Nanobody design against a DUF985 domain-containing protein

The target is a DUF985 domain-containing protein from Pseudonocardiaceae, possibly a single domain of it. The site is a patch of strands and their neighboring loops, and the binder is a 123-residue nanobody. All structures here are computed, and every verdict on binding rests on a predicted interface rather than a measurement.

Target sequence: MPTPSEIIEHLGLVPLPVEGGLFTQSHRSSEASAIYYLLEPPSVSARHRLDRLEIWLFHGGSPVAMTLESPDGSISHVVLGLDVAAGQRPQVVVPAGVWQSASSLGTWSLVGTVVVPPYTDDSVEFSGS

Starting nanobody: QVQLQESGGGLVQAGGSLRLSCAASGQTSSILAMGWFRQAPGKEREFVALIVWDDGSAYYADSVQGRFTISRDNAETTVYLQMNSLKPEDTAVYYCAALVIIEDGPPYLQWYWGQGTQVTVSS

Predicted structure:
């Protein structure tokens, strides 16, 4: 099991402004953008929404607690992780317009996220603005 | 608003044991998980152990796996950390922590902290 420091060093992770956590862009094309994203408590993925699709993909470490709210006000709580028998899901789709927030449930969590079409600074809204 | 109160810290010889307690009060129904972090002088605060409130799943830092055991008392909203086979490297301020769902607008997750309790392991 790699340490958080080894992951940060070998993947070249840097702080993600505003949202929190550590990230690096692993892919960018006209079709999609993707990142590696590391969450280490007490750092969280701050509440935000995108105007486009984002897919979260579990890669390793502790599971990730996620809280989602659709534009119609419906709320769901999901755990991103590998224990599918306990109701965890290794992949979570966040539709456009859905508010999201996340935290690791242990020492660290490594995930990927894919944004379709590619993420831009104009695609994101943070709460409390 | 969740308030956390630790107890049980102290001085112990290497190889000894201590049991920490943390009681939560206030809006405790919003707690998803409770656990412990620690901070040694000159170091960053690090994760120690966490228990998920609903299903009792427990997660540990590698450095304490097999020596520390986290448990809970749902009725009193209290978490315990049994620390066995203590080493001088375990010397730190231990902070109780709670991961809480905040429903002030769209819901989000936030960590709450106790004031900390000192654990000192002498060689």
């Amino acid at each position: 099991m790699p340490t958080p420091s080894e992951i940060i060093e070998h993947l070249g992770l840097v702080p993600l402004p505003v949202e929190g956590g550590l990230f690096t862009q692993s892919h960018r094309s006209s079709e999609a953008s993707a990142i590696y994203y590391l969450l280490e408590p007490p750092s969280v993925s701050a509440r935000h929404r995108l105007d486009r699709l984002e897919i979260w993909l579990f890669h390793g470490g502790s599971p990730v607690a996620m809280t989602l709210e659709s534009p119609d006000g419906s709320i769901s709580h999901v755990v991103l992780g590998l224990d599918v028998a306990a109701g965890q899901r290794p992949q979570v789709v966040v539709p456009a317009g859905v508010w999201q927030s996340a935290s690791s449930l242990g020492t660290w969590s490594l995930v990927g996220t894919v944004v379709v079409p590619p993420y831009t600074d104009d695609s994101v809204e943070f709460s409390g603005s | 608003q969740v308030q956390l109160q630790e107890s049980g810290g102290g001085l112990v010889q290497a190889g000894g044991s201590l049991r920490l307690s943390c009681a939560a009060s206030g809006q405790t129904s919003s707690i998803l998980a409770m656990g412990w972090f620690r901070q040694a002088p000159g170091k960053e605060r690090e994760f120690v152990a966490l228990i998920v409130w609903d299903d009792g799943s427990a997660y540990y830092a590698d450095s304490v796996q097999g020596r520390f055991t986290i448990s809970r008392d749902n009725a009193e909203t209290t978490v315990y950390l049994q620390m066995n086979s203590l080493k001088p490297e375990d010397t730190a301020v231990y902070y109780c922590a709670a991961l809480v769902i905040i429903e002030d607008g769209p819901p989000y997750l936030q960590w709450y902290w106790g004031q900390g309790t000192q654990v000192t392991v002498s060689s």

Numbering runs sequentially along each chain, without an antibody scheme. Initially, the binder's CDR3 lies across the strands and reaches target R47, CDR2 meets target P63 and L105, and the framework touches target P41, P42, G106 and T107. Every edit is to the binder.

1. L99Q+P107L is predicted to be a large loss against the starting design. In CDR3, L99 rests against target S103, and P107 against target E69 and I75. Glutamine makes the first contact polar, while leucine removes a ring that restrains the loop. The variant has no reliable placement, so its new contacts are unknown.

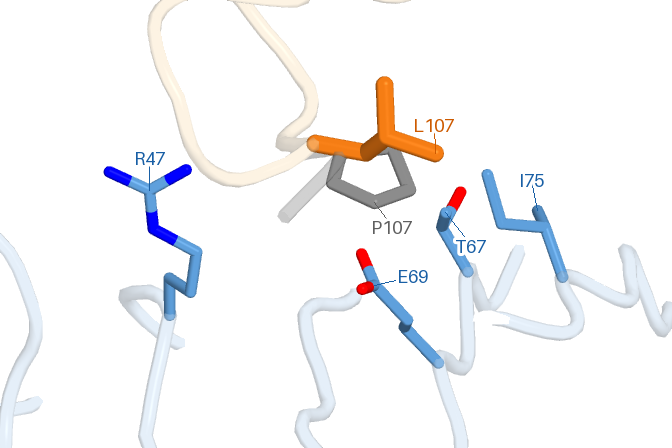
P107L, overlaid on the earlier pose, near target R47, T67, E69 and I75, with the old side chain gray, the new one orange and target residues blue. Here and below, any dashes link polar atoms that lie close in one sampled model; the text goes by what most predictions agree on, which may be fewer bonds.

2. According to the prediction, L32F+Y59W+L109I binds far worse than the running best. L32 in CDR1 grazes target A65, and Y59 in CDR2 leans on target P63. L109 in CDR3 covers target A65, A102 and S103, with a backbone hydrogen bond to S101. Larger rings or the shifted branch point could spoil the fit, but the model gives no dependable complex to check.

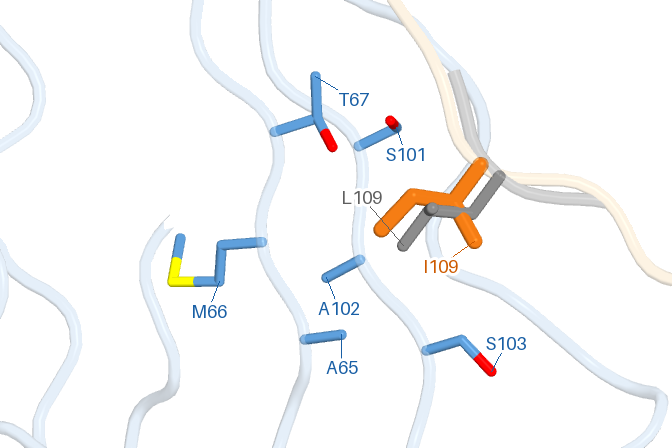
L109I beside target A65, M66, T67, S101, A102 and S103.

3. L50I+L109T, versus the running best, is expected to bind much more weakly. L50 in CDR2 makes a hydrophobic contact with target L105, while L109 lies on the strands. Both replacements branch close to the backbone, and threonine is also shorter and more polar. Leucine's shape may matter at either position, though the variant's placement is too uncertain to tell.

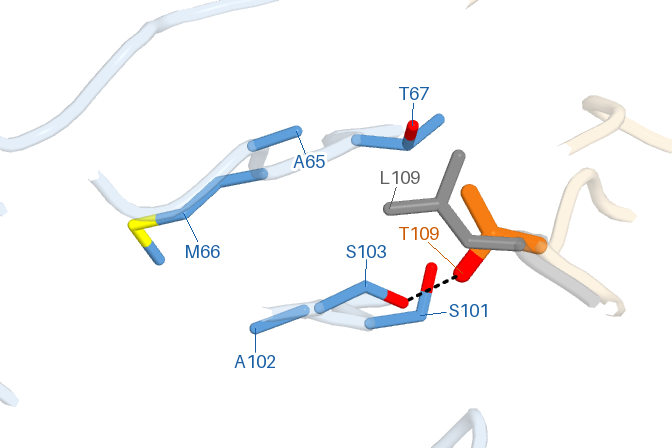
L109T beside target A65, M66, T67, S101, A102 and S103.

4. The modelled grip of P106G+Y108F is looser than before. In CDR3, P106 touches target R47, E69 and W99 and forms a backbone hydrogen bond to R47. Glycine only brushes R47 and E69. F108 keeps the tyrosine's contact with target R47 but lacks its hydroxyl. The visible loss is at position 106, although either edit could be responsible.

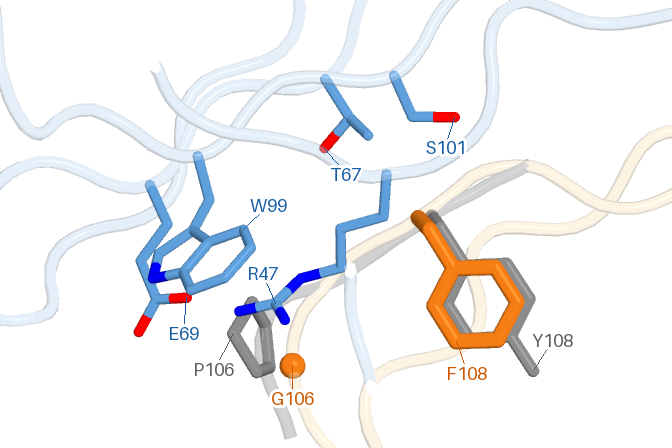
P106G+Y108F near target R47, T67, E69, W99 and S101.

5. Bottom line on D104N+G105K: far poorer predicted binding. Both original CDR3 residues skim target R47, and G105 also skims target E69. The variant finds no convincing pose. Removing a negative charge and adding a positive one near an arginine may be unfavorable, as may losing glycine's backbone freedom.

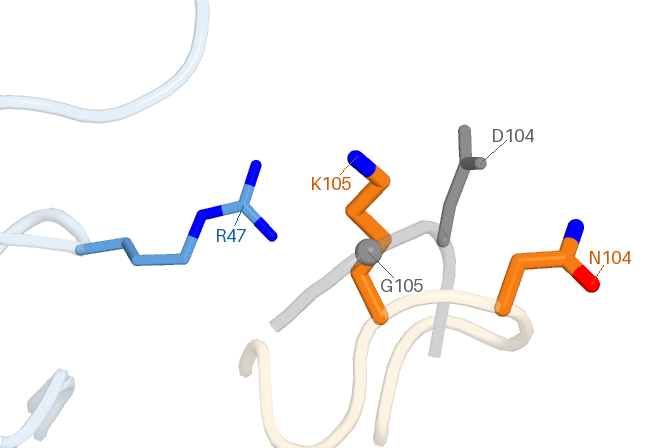
D104N+G105K, overlaid on the earlier pose, near target R47.

6. The computed outcome of P106K+Y108M is a loss. Both new side chains still lie against target R47, but binder position 106 gives up its backbone hydrogen bond there and its contacts with target E69 and W99. Two flexible chains replace two rings, which may hold this stretch of CDR3 less firmly.

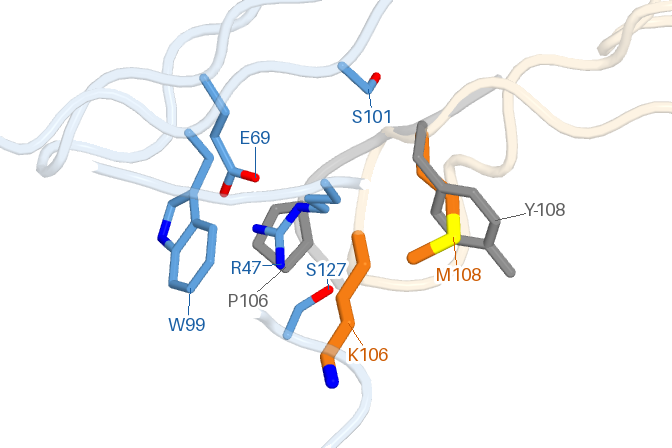
P106K+Y108M near target R47, E69, W99, S101 and S127.

7. According to the prediction, L99S+D104A binds far worse than the running best. Serine shrinks the side chain that meets target S103, and alanine removes the charge near target R47. No trustworthy pose emerges. Each position has now featured in two large losses, always with another edit, so both are only suspects.

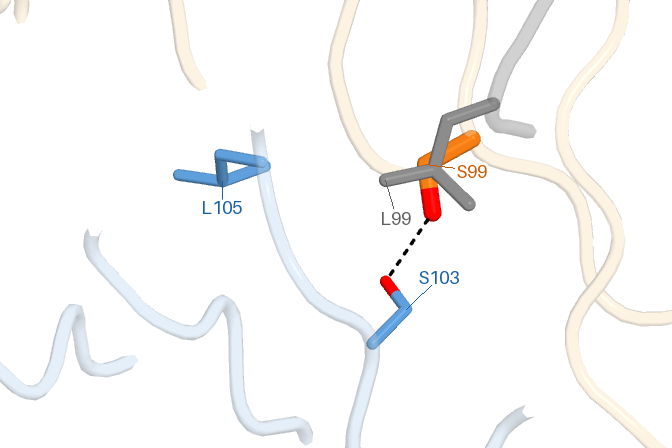
L99S near target S103 and L105.

8. W53L+P107T, versus the running best, is predicted to bind more tightly, and both edits are carried forward. Position 53 in CDR2 has no consistent target contact before or after. Binder T107 keeps the proline's contacts with target E69 and I75 and adds target T67. It also forms backbone hydrogen bonds to target R47 and E69, plus a side-chain bond to E69. Unlike proline, threonine offers a backbone NH and a hydroxyl, which plausibly explains the gain, though the edit is not tested alone.

Elsewhere, binder Y59 reaches target L105, and binder E103 touches target I75 and hydrogen-bonds to H77. Binder P106 loses its bond to target R47 and its contact with W99.

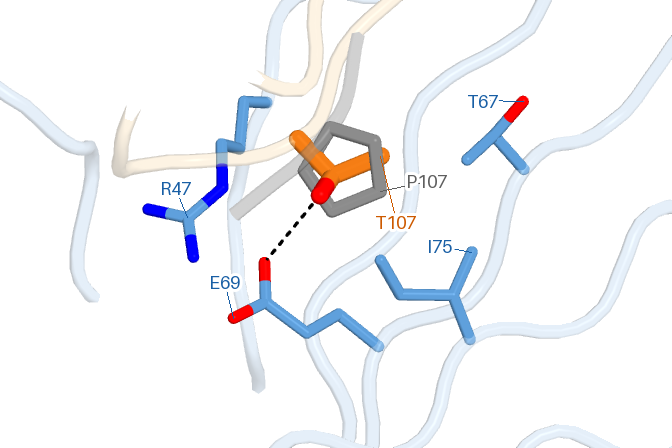
P107T near target R47, T67, E69 and I75.

9. The modelled grip of T107G+Y108W+L109I is much looser than before. Binder G107 merely grazes target R47, giving up all of the threonine's hydrogen bonds, and binder E103 loses its bond to target H77. W108 still meets target R47. I109 keeps the backbone bond to target S101 while shifting from A65 toward M66 and T67. Isoleucine can therefore be accommodated in the model, leaving position 107 as the likelier culprit.

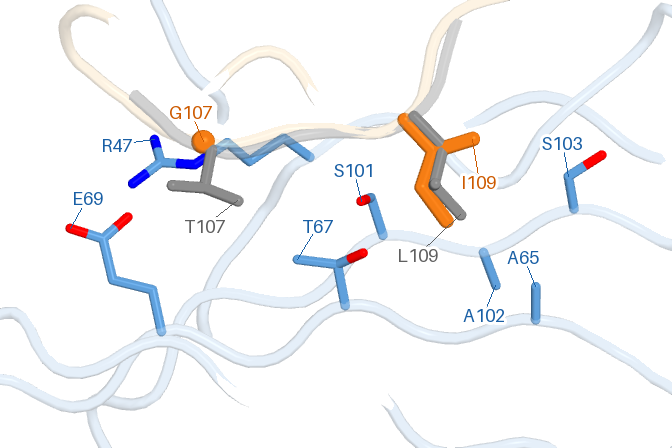
T107G and L109I near target R47, A65, T67, E69, S101, A102 and S103.

10. Bottom line on G105D+T107Q: far poorer predicted binding. D105 loses the glycine's faint contact with target E69. Q107 leaves target T67, E69 and I75 for V44 and A46, with a backbone-to-backbone bond to R47. Binder P106 gains target S127, and Y108 gains target T67 and S101, but binder I101 and E103 let go of target H77. The loop appears to have shifted into a less favorable position.

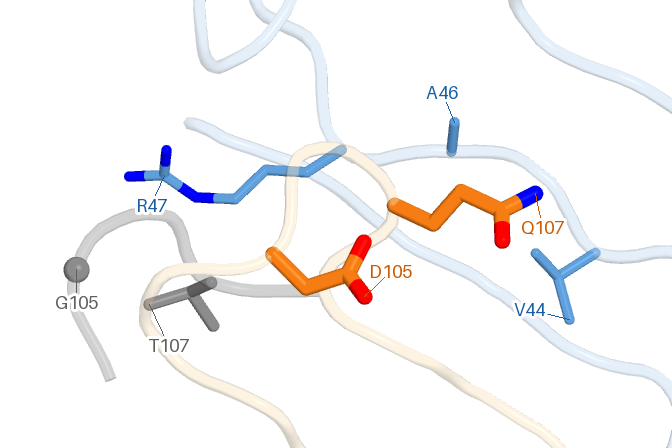
G105D+T107Q near target V44, A46 and R47, with the old binder overlaid on the new pose.

11. The computed outcome of T107N+Y108S is a large loss. N107 only brushes target A46, R47 and S127, so polarity alone does not reproduce threonine's bonds. S108 hydrogen-bonds to target R47 and touches T67, but binder L109 loses its backbone bond to target S101, and binder E103 its bond to target H77. The one new bond apparently cannot compensate.

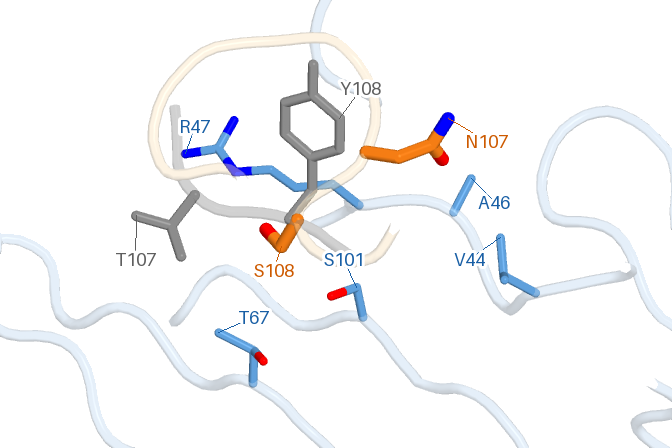
T107N+Y108S near target V44, A46, R47, T67 and S101, with the old binder overlaid on the new pose.

12. According to the prediction, D54S+P106G binds better than the running best, and both edits are kept. Position 54 in CDR2 stays clear of the target. Binder G106 trades the proline's contact with target R47 for light touches on R47 and E69, and binder E103 releases target I75 and H77. These contacts do not explain the gain. P106G is also part of the weaker variant 4, but here the proline has already lost its hydrogen bond and binder T107 bonds to target R47, which may make the proline dispensable.

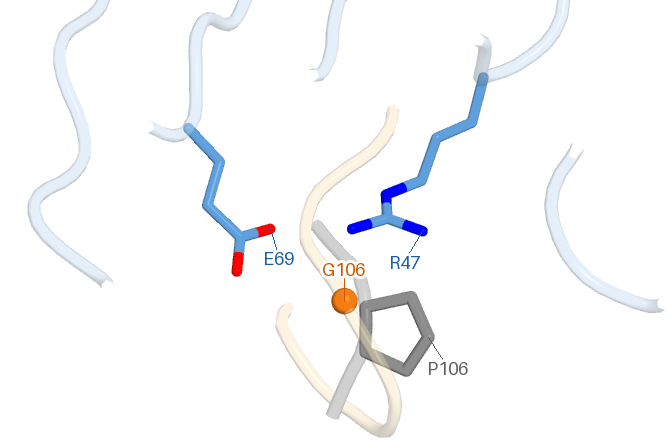
P106G near target R47 and E69.

13. Y59F+L99A+I101V, versus the running best, is expected to bind much more weakly. Y59 sits against target P63 and L105, binder L99 against target S103, and I101 in CDR3 against target H77. Each edit trims a contacting side chain, and the complex can no longer be modelled with confidence. Lost packing is a reasonable guess, though the edits cannot be separated.

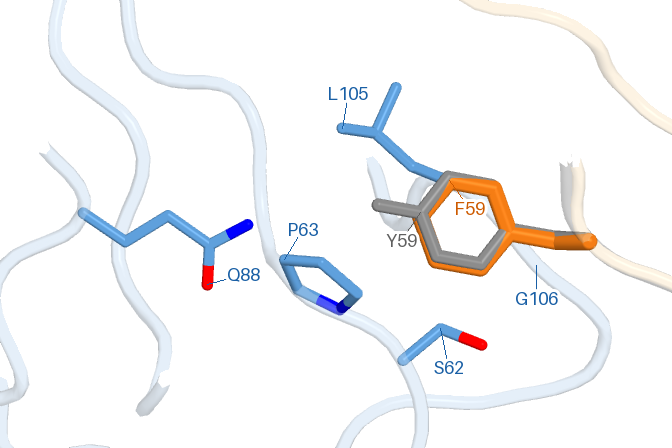
Y59F, overlaid on the earlier pose, near target S62, P63, Q88, L105 and G106.

14. The modelled grip of D55N+D104E+Q110D is tighter than before, and all three edits are carried forward. Positions 55 in CDR2 and 104 in CDR3 make no lasting target contact in either form. D110 in CDR3 newly grazes target V44, and binder L109 gains target M66. CDR3 may sit better on the strands, but these small differences do not single out an edit.

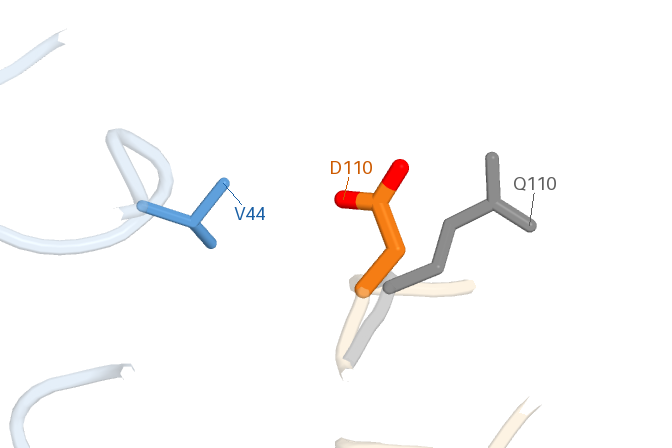
Q110D near target V44.

15. Bottom line on I101S+T107Y+W111N: far poorer predicted binding. Serine shortens the side chain at target H77, and tyrosine puts a bulky ring where threonine fits against target T67 and I75. In CDR3, asparagine replaces a tryptophan that covers target P41 and P42 and hydrogen-bonds to S103. With three contact points altered together, no credible pose remains.

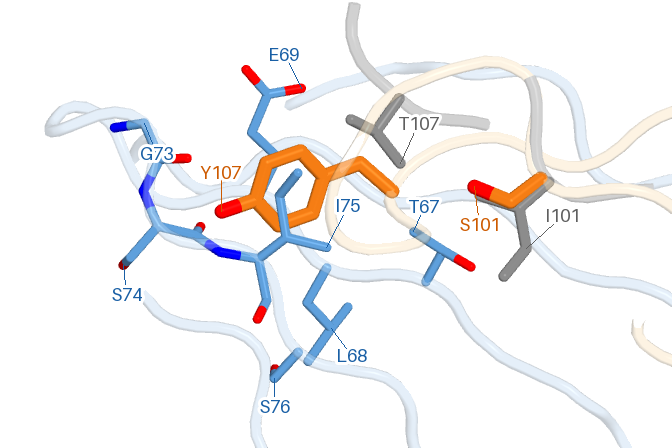
I101S+T107Y, overlaid on the earlier pose, near target T67, E69, I75 and neighboring residues.

16. The computed outcome of T107Q+L109N is a large loss. This time Q107 retains the backbone bonds to target R47 and E69 and the contact with I75, losing only T67. N109 keeps the backbone bond to target S101 and adds hydrogen bonds to target T67, S103 and the A65 backbone. However, the leucine's packing against target A65, M66 and A102 disappears, as does binder W111's bond to target S103. The extra polar bonds probably fail to repay the lost nonpolar contact and the cost of shedding water.

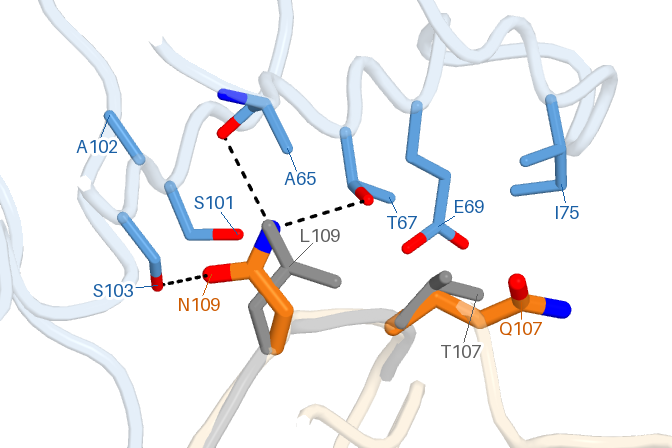
T107Q+L109N near target A65, T67, E69, I75, S101, A102 and S103.

The best design overall is variant 14, which carries W53L+D54S+D55N+D104E+P106G+P107T+Q110D. Its interface is modelled with confidence, and it is predicted to bind far better than the start.

Final nanobody: QVQLQESGGGLVQAGGSLRLSCAASGQTSSILAMGWFRQAPGKEREFVALIVLSNGSAYYADSVQGRFTISRDNAETTVYLQMNSLKPEDTAVYYCAALVIIEEGGTYLDWYWGQGTQVTVSS

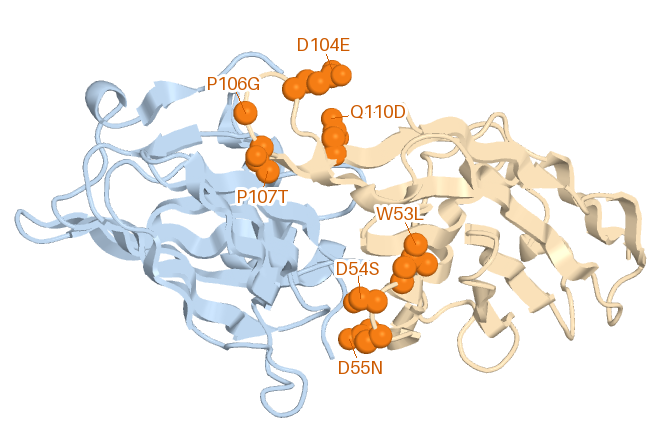
The whole final complex, with the target pale blue, the binder pale orange and side chains that differ from the start as orange spheres.

The predictions favor a CDR3 that combines backbone hydrogen bonds with close packing on the target's strands. At binder position 107 they favor threonine, compact enough to sit against target T67 and I75 while its backbone bonds to target R47 and E69. At 109 they favor leucine, covering target A65, M66 and A102 and bonding through its backbone to S101. Binder Y108 accompanies them against target R47.

Around this core, the favored design keeps hydrophobic and aromatic side chains. Binder F37, W111 and W113 cover the target's P41 and P42 loop, with W111 also bonding to target S103. Binder F47, L50, V52 and Y59 surround target L105, while binder L99 meets target S103 and I101 meets target H77. Binder positions 53 to 55, 104, 106 and 110 have room for change, though the value of each individual edit is unknown.

The predictions disfavor variants that replace binder T107, shrink L99 or I101, put a charge at 105, or exchange L109's packing for extra hydrogen bonds. Every variant combines edits, so these cautions are inferences from recurring patterns and modelled contacts.